The target is the damage-inducible protein DinB from Flavobacteriaceae, possibly a single domain of it: MKIQDYLIPQLQQEVALTEKFLRRIPEDKLDWKPHKKSMTIRQLANHLAEIPSWITGTMKAGMMDVKGYKPNDHASVDEIIRELKKNAADAEESLEKPDDEFERMWKMTNDGEIIFEMPKFNVLQSMVMNQFPHHRAQLGVYFRLLDISVPATYGPSADENE

The starting design is a minibinder of 75 residues: SADEREQQRLLDEYAERIAAAETPDEAVQLFIELRRKVREVARQSPERGDPGFQAFTESILIQGAAHFFDWLFTQ

Predicted complex (target, then binder):
């Protein structure tokens, strides 16, 4: 099987789970956070929506310069979900590559200076795909603190038996 | 090994410092410094030719890069 045949279904599952969580966000709670050192729900939701764009950034070029990078800051839940879906579609298309593309080196630079360099597959598996469950679980904790039901994910939750 | 323990100690220290970084330039320089120190431990080690030690060193560097990547996302 090609590498894309494993990654595309995995991405589709993560995006579907992420959308399910985003749709539970009350619009009036977007600026809520559990602690002054924590992200707001808006920041966390925007971060989740941005993850697929890092797949595209890895697959479409051999490098990315992060000088002046700023996270997305979409204002509404509907805008964030639209961005997630747009980024996911772009990411799926970008993953339609032969296996040797995933073995090619990718580098991140800051104003031309190399921060790190590793195979594209390593970037995707070690740094990008694991962002989904990590930050989605943080959003699940936020939901508990706000008495919002937590969706089922890889198994049932206390609120959902799937 | 003592060298693996030192590499792990460096990772733990720099992960905390990267998480506390206030600017992109600070976070970048902290990771670059971690990478340099980990590679120096590896270069000086009598274990430097051992595949297990080489794999451990790579794991430390990948984990350091992941801490930087997470910091960048959460700004």
């Amino acid at each position: 099987m090609k590498i894309q045949d494993y990654l595309i279904p995995q991405l589709q599952q993560e995006v579907a789970l992420t959308e399910k969580f985003l749709r539970r966000i009350p619009e009036d709670k977007l600026d809520w956070k559990p602690h002054k050192k924590s992200m707001t729900i808006r920041q966390l939701a925007n971060h989740l929506a941005e993850i697929p764009s890092w797949i595209t950034g890895t697959m479409k070029a051999g490098m990315m310069d992060v000088k002046g990078y700023k996270p997305n800051d979409h204002a509404s839940v509907d805008e964030i979900i639209r961005e997630l879906k747009k980024n996911a579609a772009d990411a799926e298309e970008s993953l339609e590559k032969p296996d040797d593309e995933f073995e090619r080196m990718w580098k991140m630079t800051n104003d031309g200076e190399i921060i790190f360099e590793m195979p594209k597959f390593n970037v995707l598996q070690s740094m990008v795909m694991n962002q989904f469950p990590h930050h989605r679980a943080q959003l699940g904790v936020y939901f508990r603190l706000l008495d919002i039901s937590v969706p089922a994910t890889y198994g049932p939750s206390a609120d959902e038996n799937e | 090994s003592a060298d693996e323990r030192e590499q792990q100690r460096l990772l733990d220290e720099y992960a905390e410092r990267i998480a506390a970084a206030e600017t992109p330039d600070e976070a970048v320089q902290l990771f670059i410094e971690l990478r340099r120190k980990v590679r120096e431990v590896a270069r000086q080690s009598p274990e430097r030719g051992d595949p297990g030690f080489q794999a451990f060193t790579e794991s430390i560097l990948i984990q350091g890069a992941a801490h930087f990547f997470d910091w960048l996302f959460t700004q």

The site on the target combines a strand region, including M108, N110 and E113 through F116, with helical residues such as H47, W54, M127, Q131 and H135, and loop residues such as M39, V66 and Y69. The binder's second helix lies against the strands, while its third helix reaches across strands, helices and loops.

Every structure and binding outcome described here is computed, not measured. Each mutant carries one substitution in the binder and is compared with the reference, the best design up to that point. A substitution is carried forward only if its mutant ranks higher.

## Mutant 1: D70E

Is D70E likely to make the binder stickier toward the target?

No, predicted binding is about the same. On the binder's third helix, D70 hydrogen-bonds to target H135, whereas the longer E70 bonds to target H134. Exchanging one histidine partner for its neighbour appears to be an even trade.

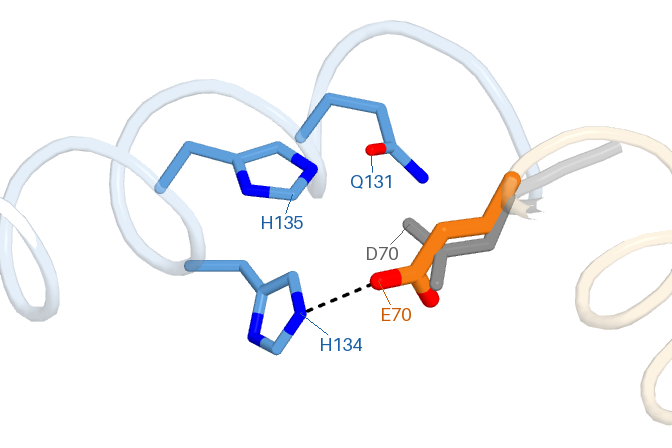
D70E is shown with the old side chain in gray, the new one in orange, and target Q131, H134 and H135 in blue. Each close-up shows one of several predicted models, with close polar atoms joined by dashes; only those that persist from model to model count as bonds in the text.

## Mutant 2: Q75W

What is the verdict on Q75W: a help, a hindrance, or neither?

Neither, according to the prediction. Q75, the binder's last residue, only grazes target P71. Tryptophan rests against target K70, while binder F31 loses contact with target F116, so the large ring brings no evident net benefit.

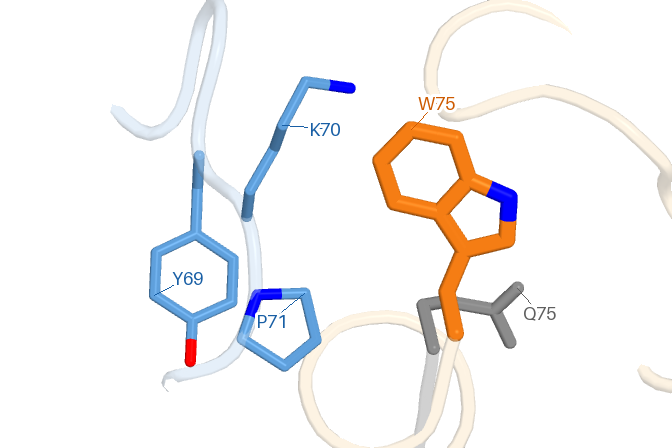
Q75W is shown with target Y69, K70 and P71.

## Mutant 3: D25L

Will D25L let the binder engage the target more strongly in the model?

No, it is predicted to engage less strongly. D25, on the binder's second helix, hydrogen-bonds to target N110, which a leucine side chain cannot do. That loss is a plausible cause, although the model cannot place the leucine reliably.

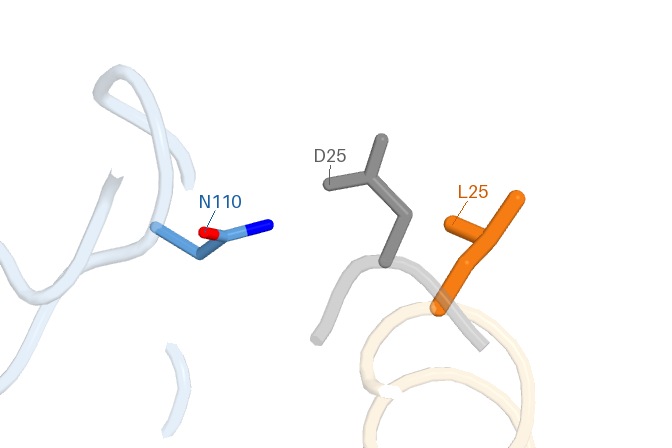
D25L is shown with target N110.

## Mutant 4: Q75R

Is Q75R likely to hurt the interaction with the target?

No, the predicted interaction stays about the same. At the binder's tip, arginine lies against target P71, which glutamine only brushes. A chain end is often mobile, which may be why the closer contact counts for little.

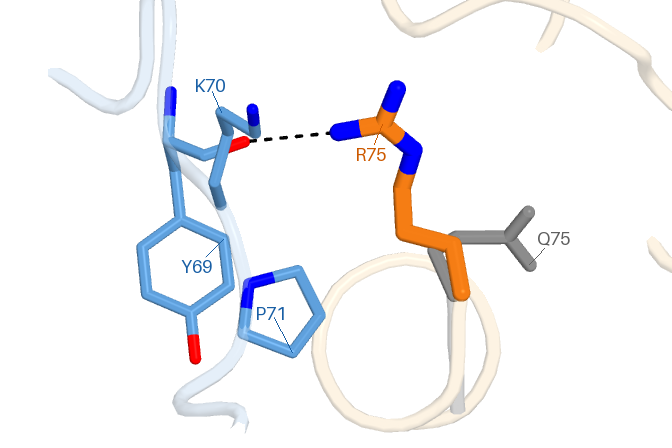
Q75R appears alongside target Y69, K70 and P71.

## Mutant 5: R35P

Is the R35P mutant expected to bind more tightly or more loosely than the reference?

More loosely, the prediction says. R35, on the binder's second helix, hydrogen-bonds to the backbone of target I114 and I115. Proline cannot donate such bonds and tends to disrupt helices. Either effect could matter, but its modelled position is too uncertain to tell.

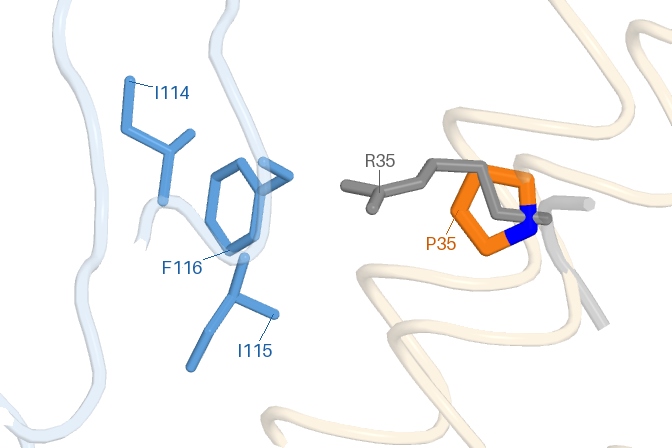
R35P is shown with target I114, I115 and F116.

## Mutant 6: F73T

Is F73T likely to make the binder stickier?

Yes, it is predicted to be stickier, and this mutant becomes the reference. On the binder's third helix, F73 sits against target H47, W54 and Q131. Threonine keeps the contact with W54, and the binder's backbone still hydrogen-bonds to H47. Elsewhere, binder F69 loses target V128 and binder L72 loses target M108. These losses do not explain the gain; perhaps a smaller, more polar residue fits more easily in this partly polar spot.

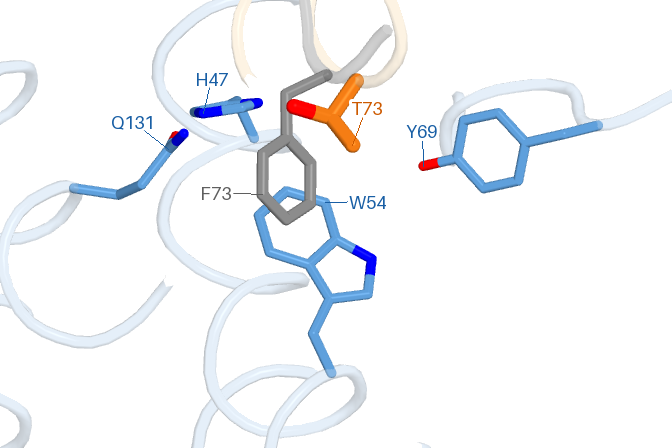
F73T is shown with target H47, W54, Y69 and Q131.

## Mutant 7: I62K

Is I62K a help, a hindrance, or neither?

It is a hindrance to predicted binding. I62, on the binder's third helix, makes hydrophobic contact with target M118. Lysine only skims target M118 and N122, and binder F31 loses target F116. The likely cost is giving up a settled contact for a charge with no evident partner.

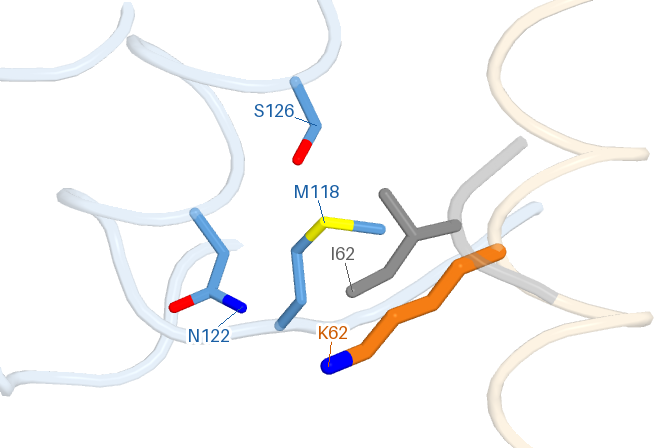
I62K appears with target M118, N122 and S126.

## Mutant 8: I62T

Will I62T strengthen the binder's modelled engagement with the target?

No, it is predicted to engage about as strongly. Like isoleucine, threonine branches close to the backbone, and it still rests on target M118. This suggests that keeping the contact matters more than having a wholly hydrophobic side chain.

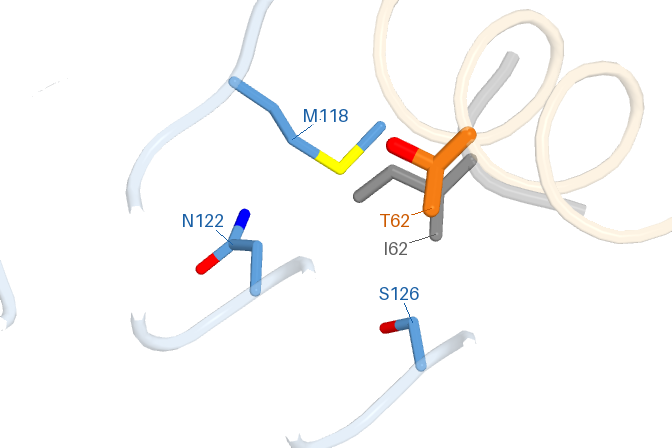
I62T is shown with target M118, N122 and S126.

## Mutant 9: R35Y

Is R35Y likely to hurt the interaction?

Yes, it is predicted to hurt. In the current reference, binder R35 hydrogen-bonds to the backbone of target I115; tyrosine instead leans on target F116. Binder F68 gains target V66, while binder T74 loses target H47. Aromatic contact seems a poor replacement for the bond to the strand.

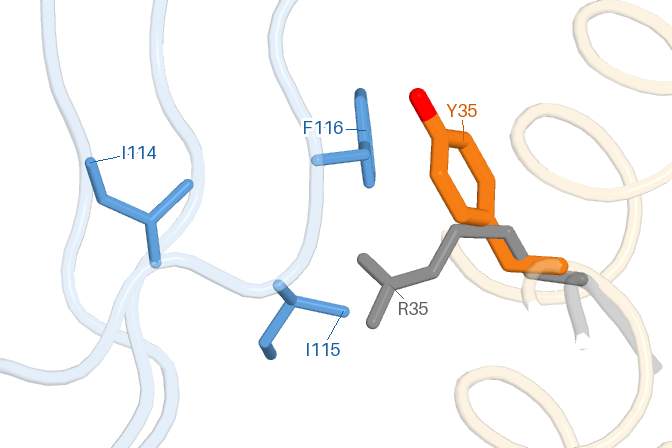
R35Y is shown beside target I114, I115 and F116.

## Mutant 10: L72T

Is the L72T mutant predicted to bind more tightly or more loosely than the reference?

It is expected to bind more loosely. L72, on the binder's third helix, touches target loop residues V66 and Y69, but the shorter threonine reaches only V66. Binder I62 and T74 also lose target M118 and M39, respectively. Target K67 gains a contact with binder P24 and a salt bridge with binder D25, and binder F68 meets target V66, but these apparently fail to offset the lost packing.

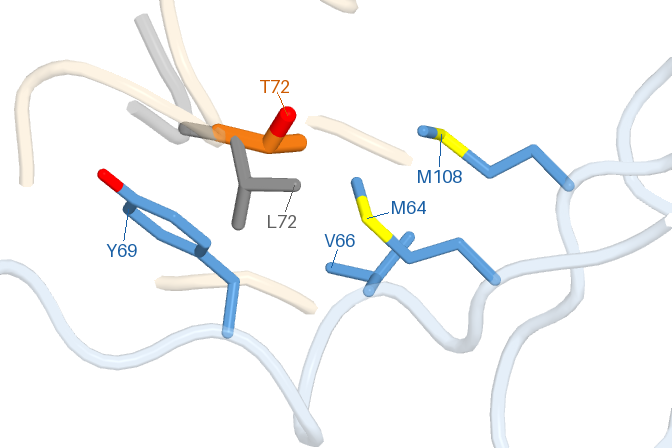
L72T is shown with target M64, V66, Y69 and M108.

## Mutant 11: P24L

Is P24L likely to make the binder stickier toward the target?

Yes, the model makes it stickier, and P24L joins F73T in the reference. P24, early in the binder's second helix, has no consistent target contact, whereas leucine reaches target V66 and N110. Binder F69 also regains target V128, and binder L72 regains target M108. The longer hydrophobic side chain probably helps by extending the interface.

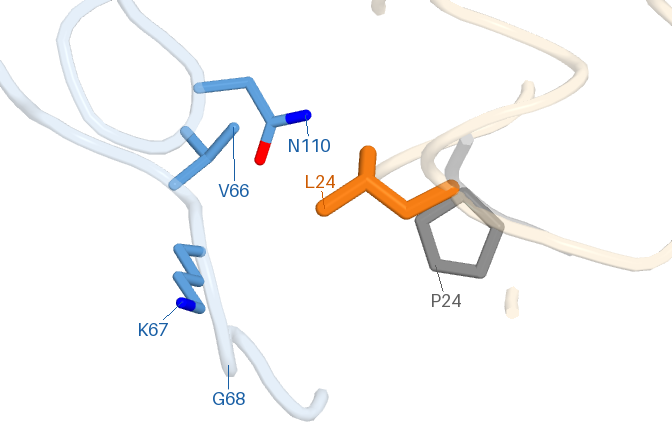
P24L appears with target V66, K67, G68 and N110.

## Mutant 12: L72H

What is the verdict on L72H: a help, a hindrance, or neither?

The prediction makes it a hindrance. Histidine keeps leucine's contacts with target V66 and Y69 and hydrogen-bonds to the V66 backbone, but loses target M108. Binder L24 shifts from target N110 to K67, binder F68 gains target V66, and the backbone of binder T73 bonds to target Y69. Meanwhile, binder D25 and Q29 lose their hydrogen bonds to target N110 and E113. The mutant seems to gain on the loop at too great a cost on the strands.

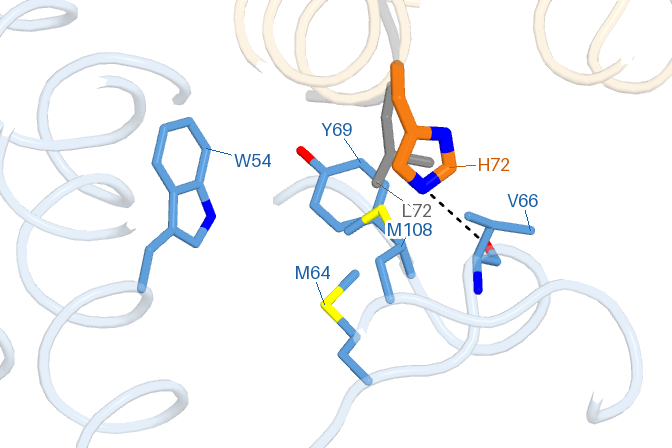
L72H is shown with target W54, M64, V66, Y69 and M108.

## Mutant 13: T73F

Will T73F let the binder engage the target more strongly in the model?

No, predicted engagement is weaker. The restored phenylalanine keeps the backbone hydrogen bond to target H47 and the contact with target W54, and adds target Y69 and M108. Touching more of the target is therefore no guarantee of improvement. As with F73T, the result suggests that the smaller residue fits better.

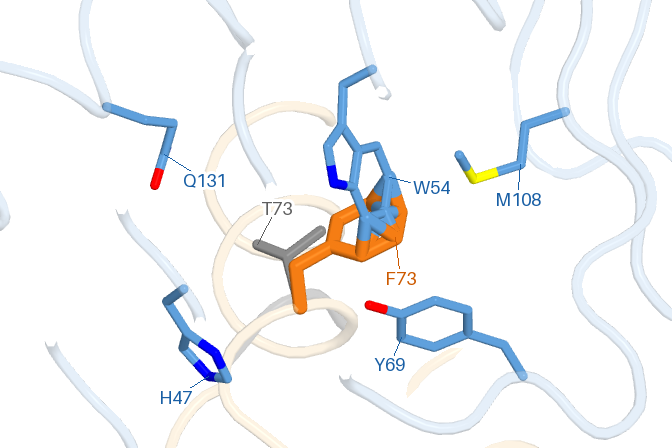
T73F is shown with target H47, W54, Y69, M108 and Q131.

## Mutant 14: R35Q

Is R35Q likely to hurt the interaction with the target?

No, the computed interaction is about the same. Glutamine's amide preserves the hydrogen bond that arginine makes to the backbone of target I115. Set beside proline and tyrosine, this suggests that the bond matters more than the positive charge.

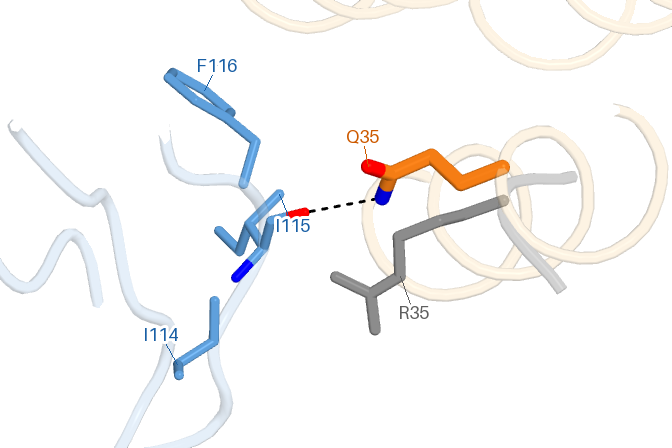
R35Q is shown with target I114, I115 and F116.

## Mutant 15: Q29A

Is the Q29A mutant expected to bind more tightly or more loosely than the reference?

Neither; it is predicted to bind about as well. Q29, on the binder's second helix, hydrogen-bonds to target E113, while alanine makes no lasting contact. The bond seems dispensable, perhaps because water can satisfy these polar groups equally well.

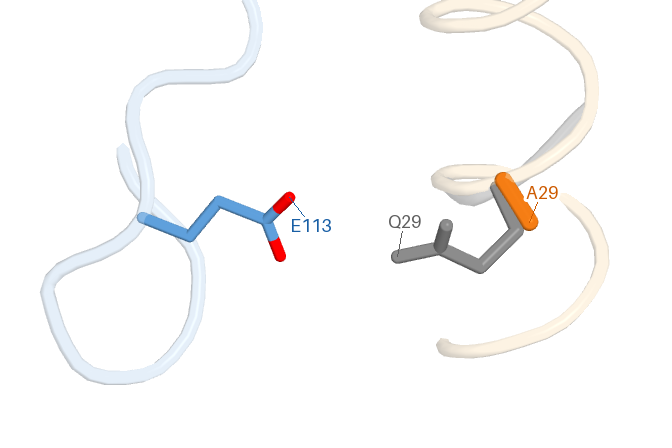
Q29A appears with target E113.

## Mutant 16: F69H

Is F69H likely to make the binder stickier?

No, it is predicted to be less sticky. F69, on the binder's third helix, nestles among target W54, M108, M127 and V128. Histidine retains only W54 and M127. Its smaller, more polar ring is probably a poorer match for this hydrophobic patch.

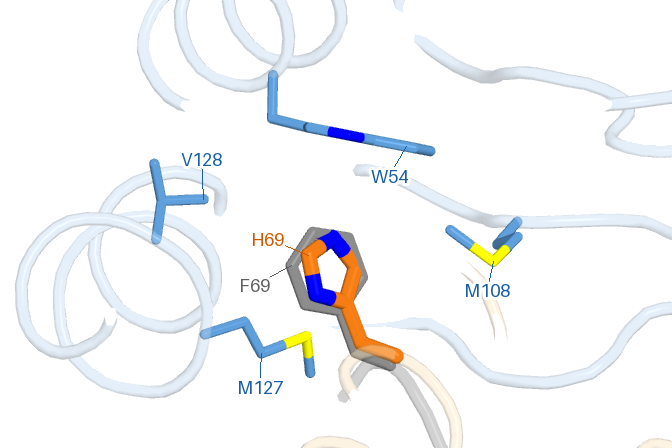
F69H is shown with target W54, M108, M127 and V128.

## Mutant 17: Q75R

On the current reference, is Q75R a help, a hindrance, or neither?

Neither, as far as predicted binding goes. This time arginine, like glutamine, scarcely reaches target P71. Together with the earlier mutants at this position, that suggests the binder's last side chain contributes little.

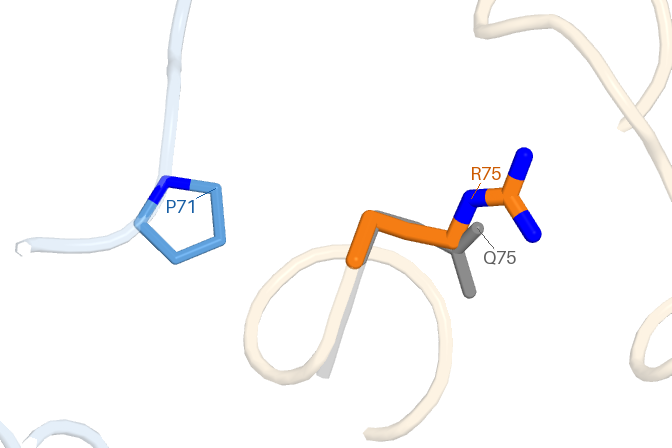
Q75R is shown with target P71.

## Mutant 18: V28S

Will V28S strengthen the binder's modelled engagement with the target?

Yes, it is predicted to engage more strongly, and V28S enters the reference. On the binder's second helix, V28 touches target N110 and I115, while serine keeps only I115. Binder I32 now also meets target I115, and binder F68 meets target F116. A smaller side chain may let its neighbours settle closer to the strands.

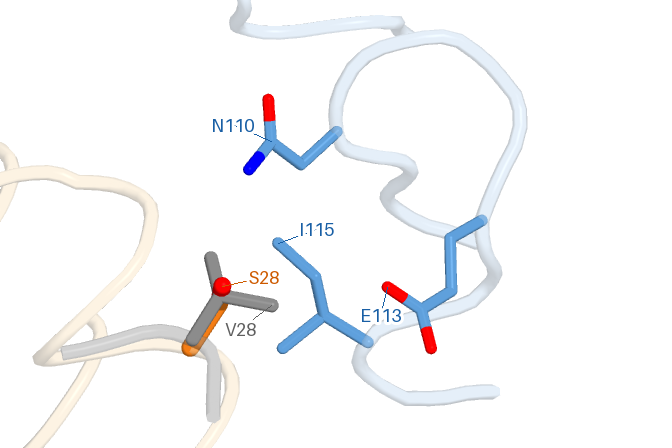
V28S is shown with target N110, E113 and I115.

## Mutant 19: R35Q

With V28S in place, is the R35Q mutant expected to bind more tightly or more loosely than the reference?

More tightly, by prediction, so R35Q is kept. Glutamine again preserves the hydrogen bond to the backbone of target I115. Binder A65 and F68 lose target F116, and binder F69 loses target M108, so the contacts offer no clear reason for the gain. The same substitution is neutral in mutant 14, whose reference lacks only V28S, suggesting that its value depends on the residue two helical turns away.

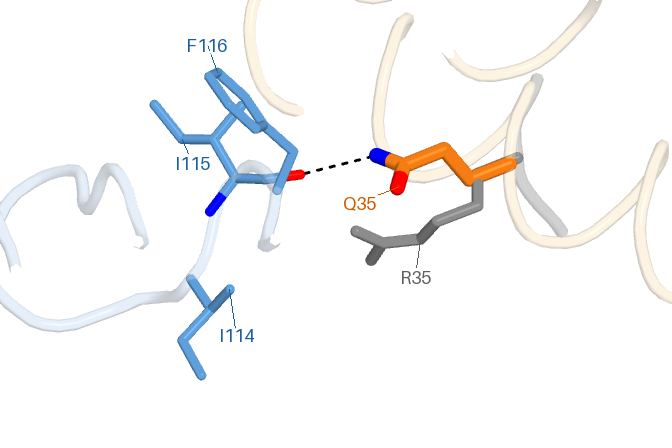
R35Q appears beside target I114, I115 and F116.

## What does this target want from a binder?

The best design carries P24L, V28S, R35Q and F73T. It ranks far above the start in predicted binding, and its interface is modelled with confidence.

Its sequence is: SADEREQQRLLDEYAERIAAAETLDEASQLFIELQRKVREVARQSPERGDPGFQAFTESILIQGAAHFFDWLTTQ

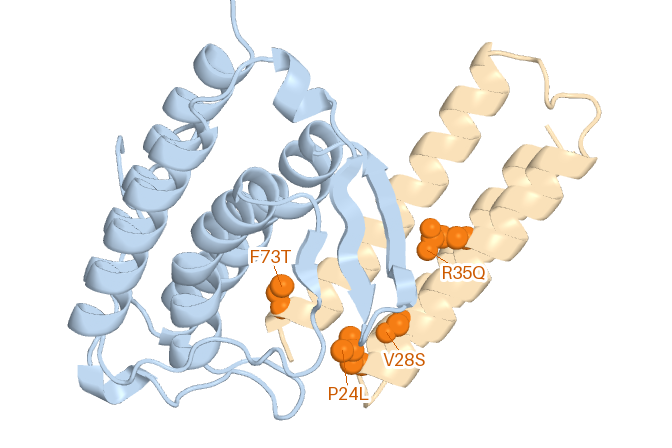
The whole final complex shows the target in pale blue and the binder in pale orange, with side chains that differ from the start as orange spheres.

On the binder's third helix, the predictions favor hydrophobic side chains at the centre: F69 against target W54, M127 and V128, and L72 against target W54, V66, Y69 and M108. At binder position 73 they prefer threonine to phenylalanine, with the backbone bonded to target H47. Binder position 70 accepts either acidic residue near target H134 and H135, and position 62 accepts isoleucine or threonine.

On the second helix, they favor leucine at 24 to reach target V66 and N110, aspartate at 25 to bond to target N110, and a small serine at 28 beside target I115. Binder position 35 does best with a hydrogen-bond donor that reaches the target's I115 backbone, preferably glutamine once S28 is present. Binder F31, I32, A65, F68 and T74 also line the final interface, but their preferences are untested. Binder positions 29 and 75 tolerate the substitutions tried.

The predictions argue against histidine at binder position 69, histidine or threonine at 72, lysine at 62, leucine at 25, and proline or tyrosine at 35. Overall, they favor preserving the hydrophobic centre and the hydrogen bonds to target N110 and I115 over simply adding contacts.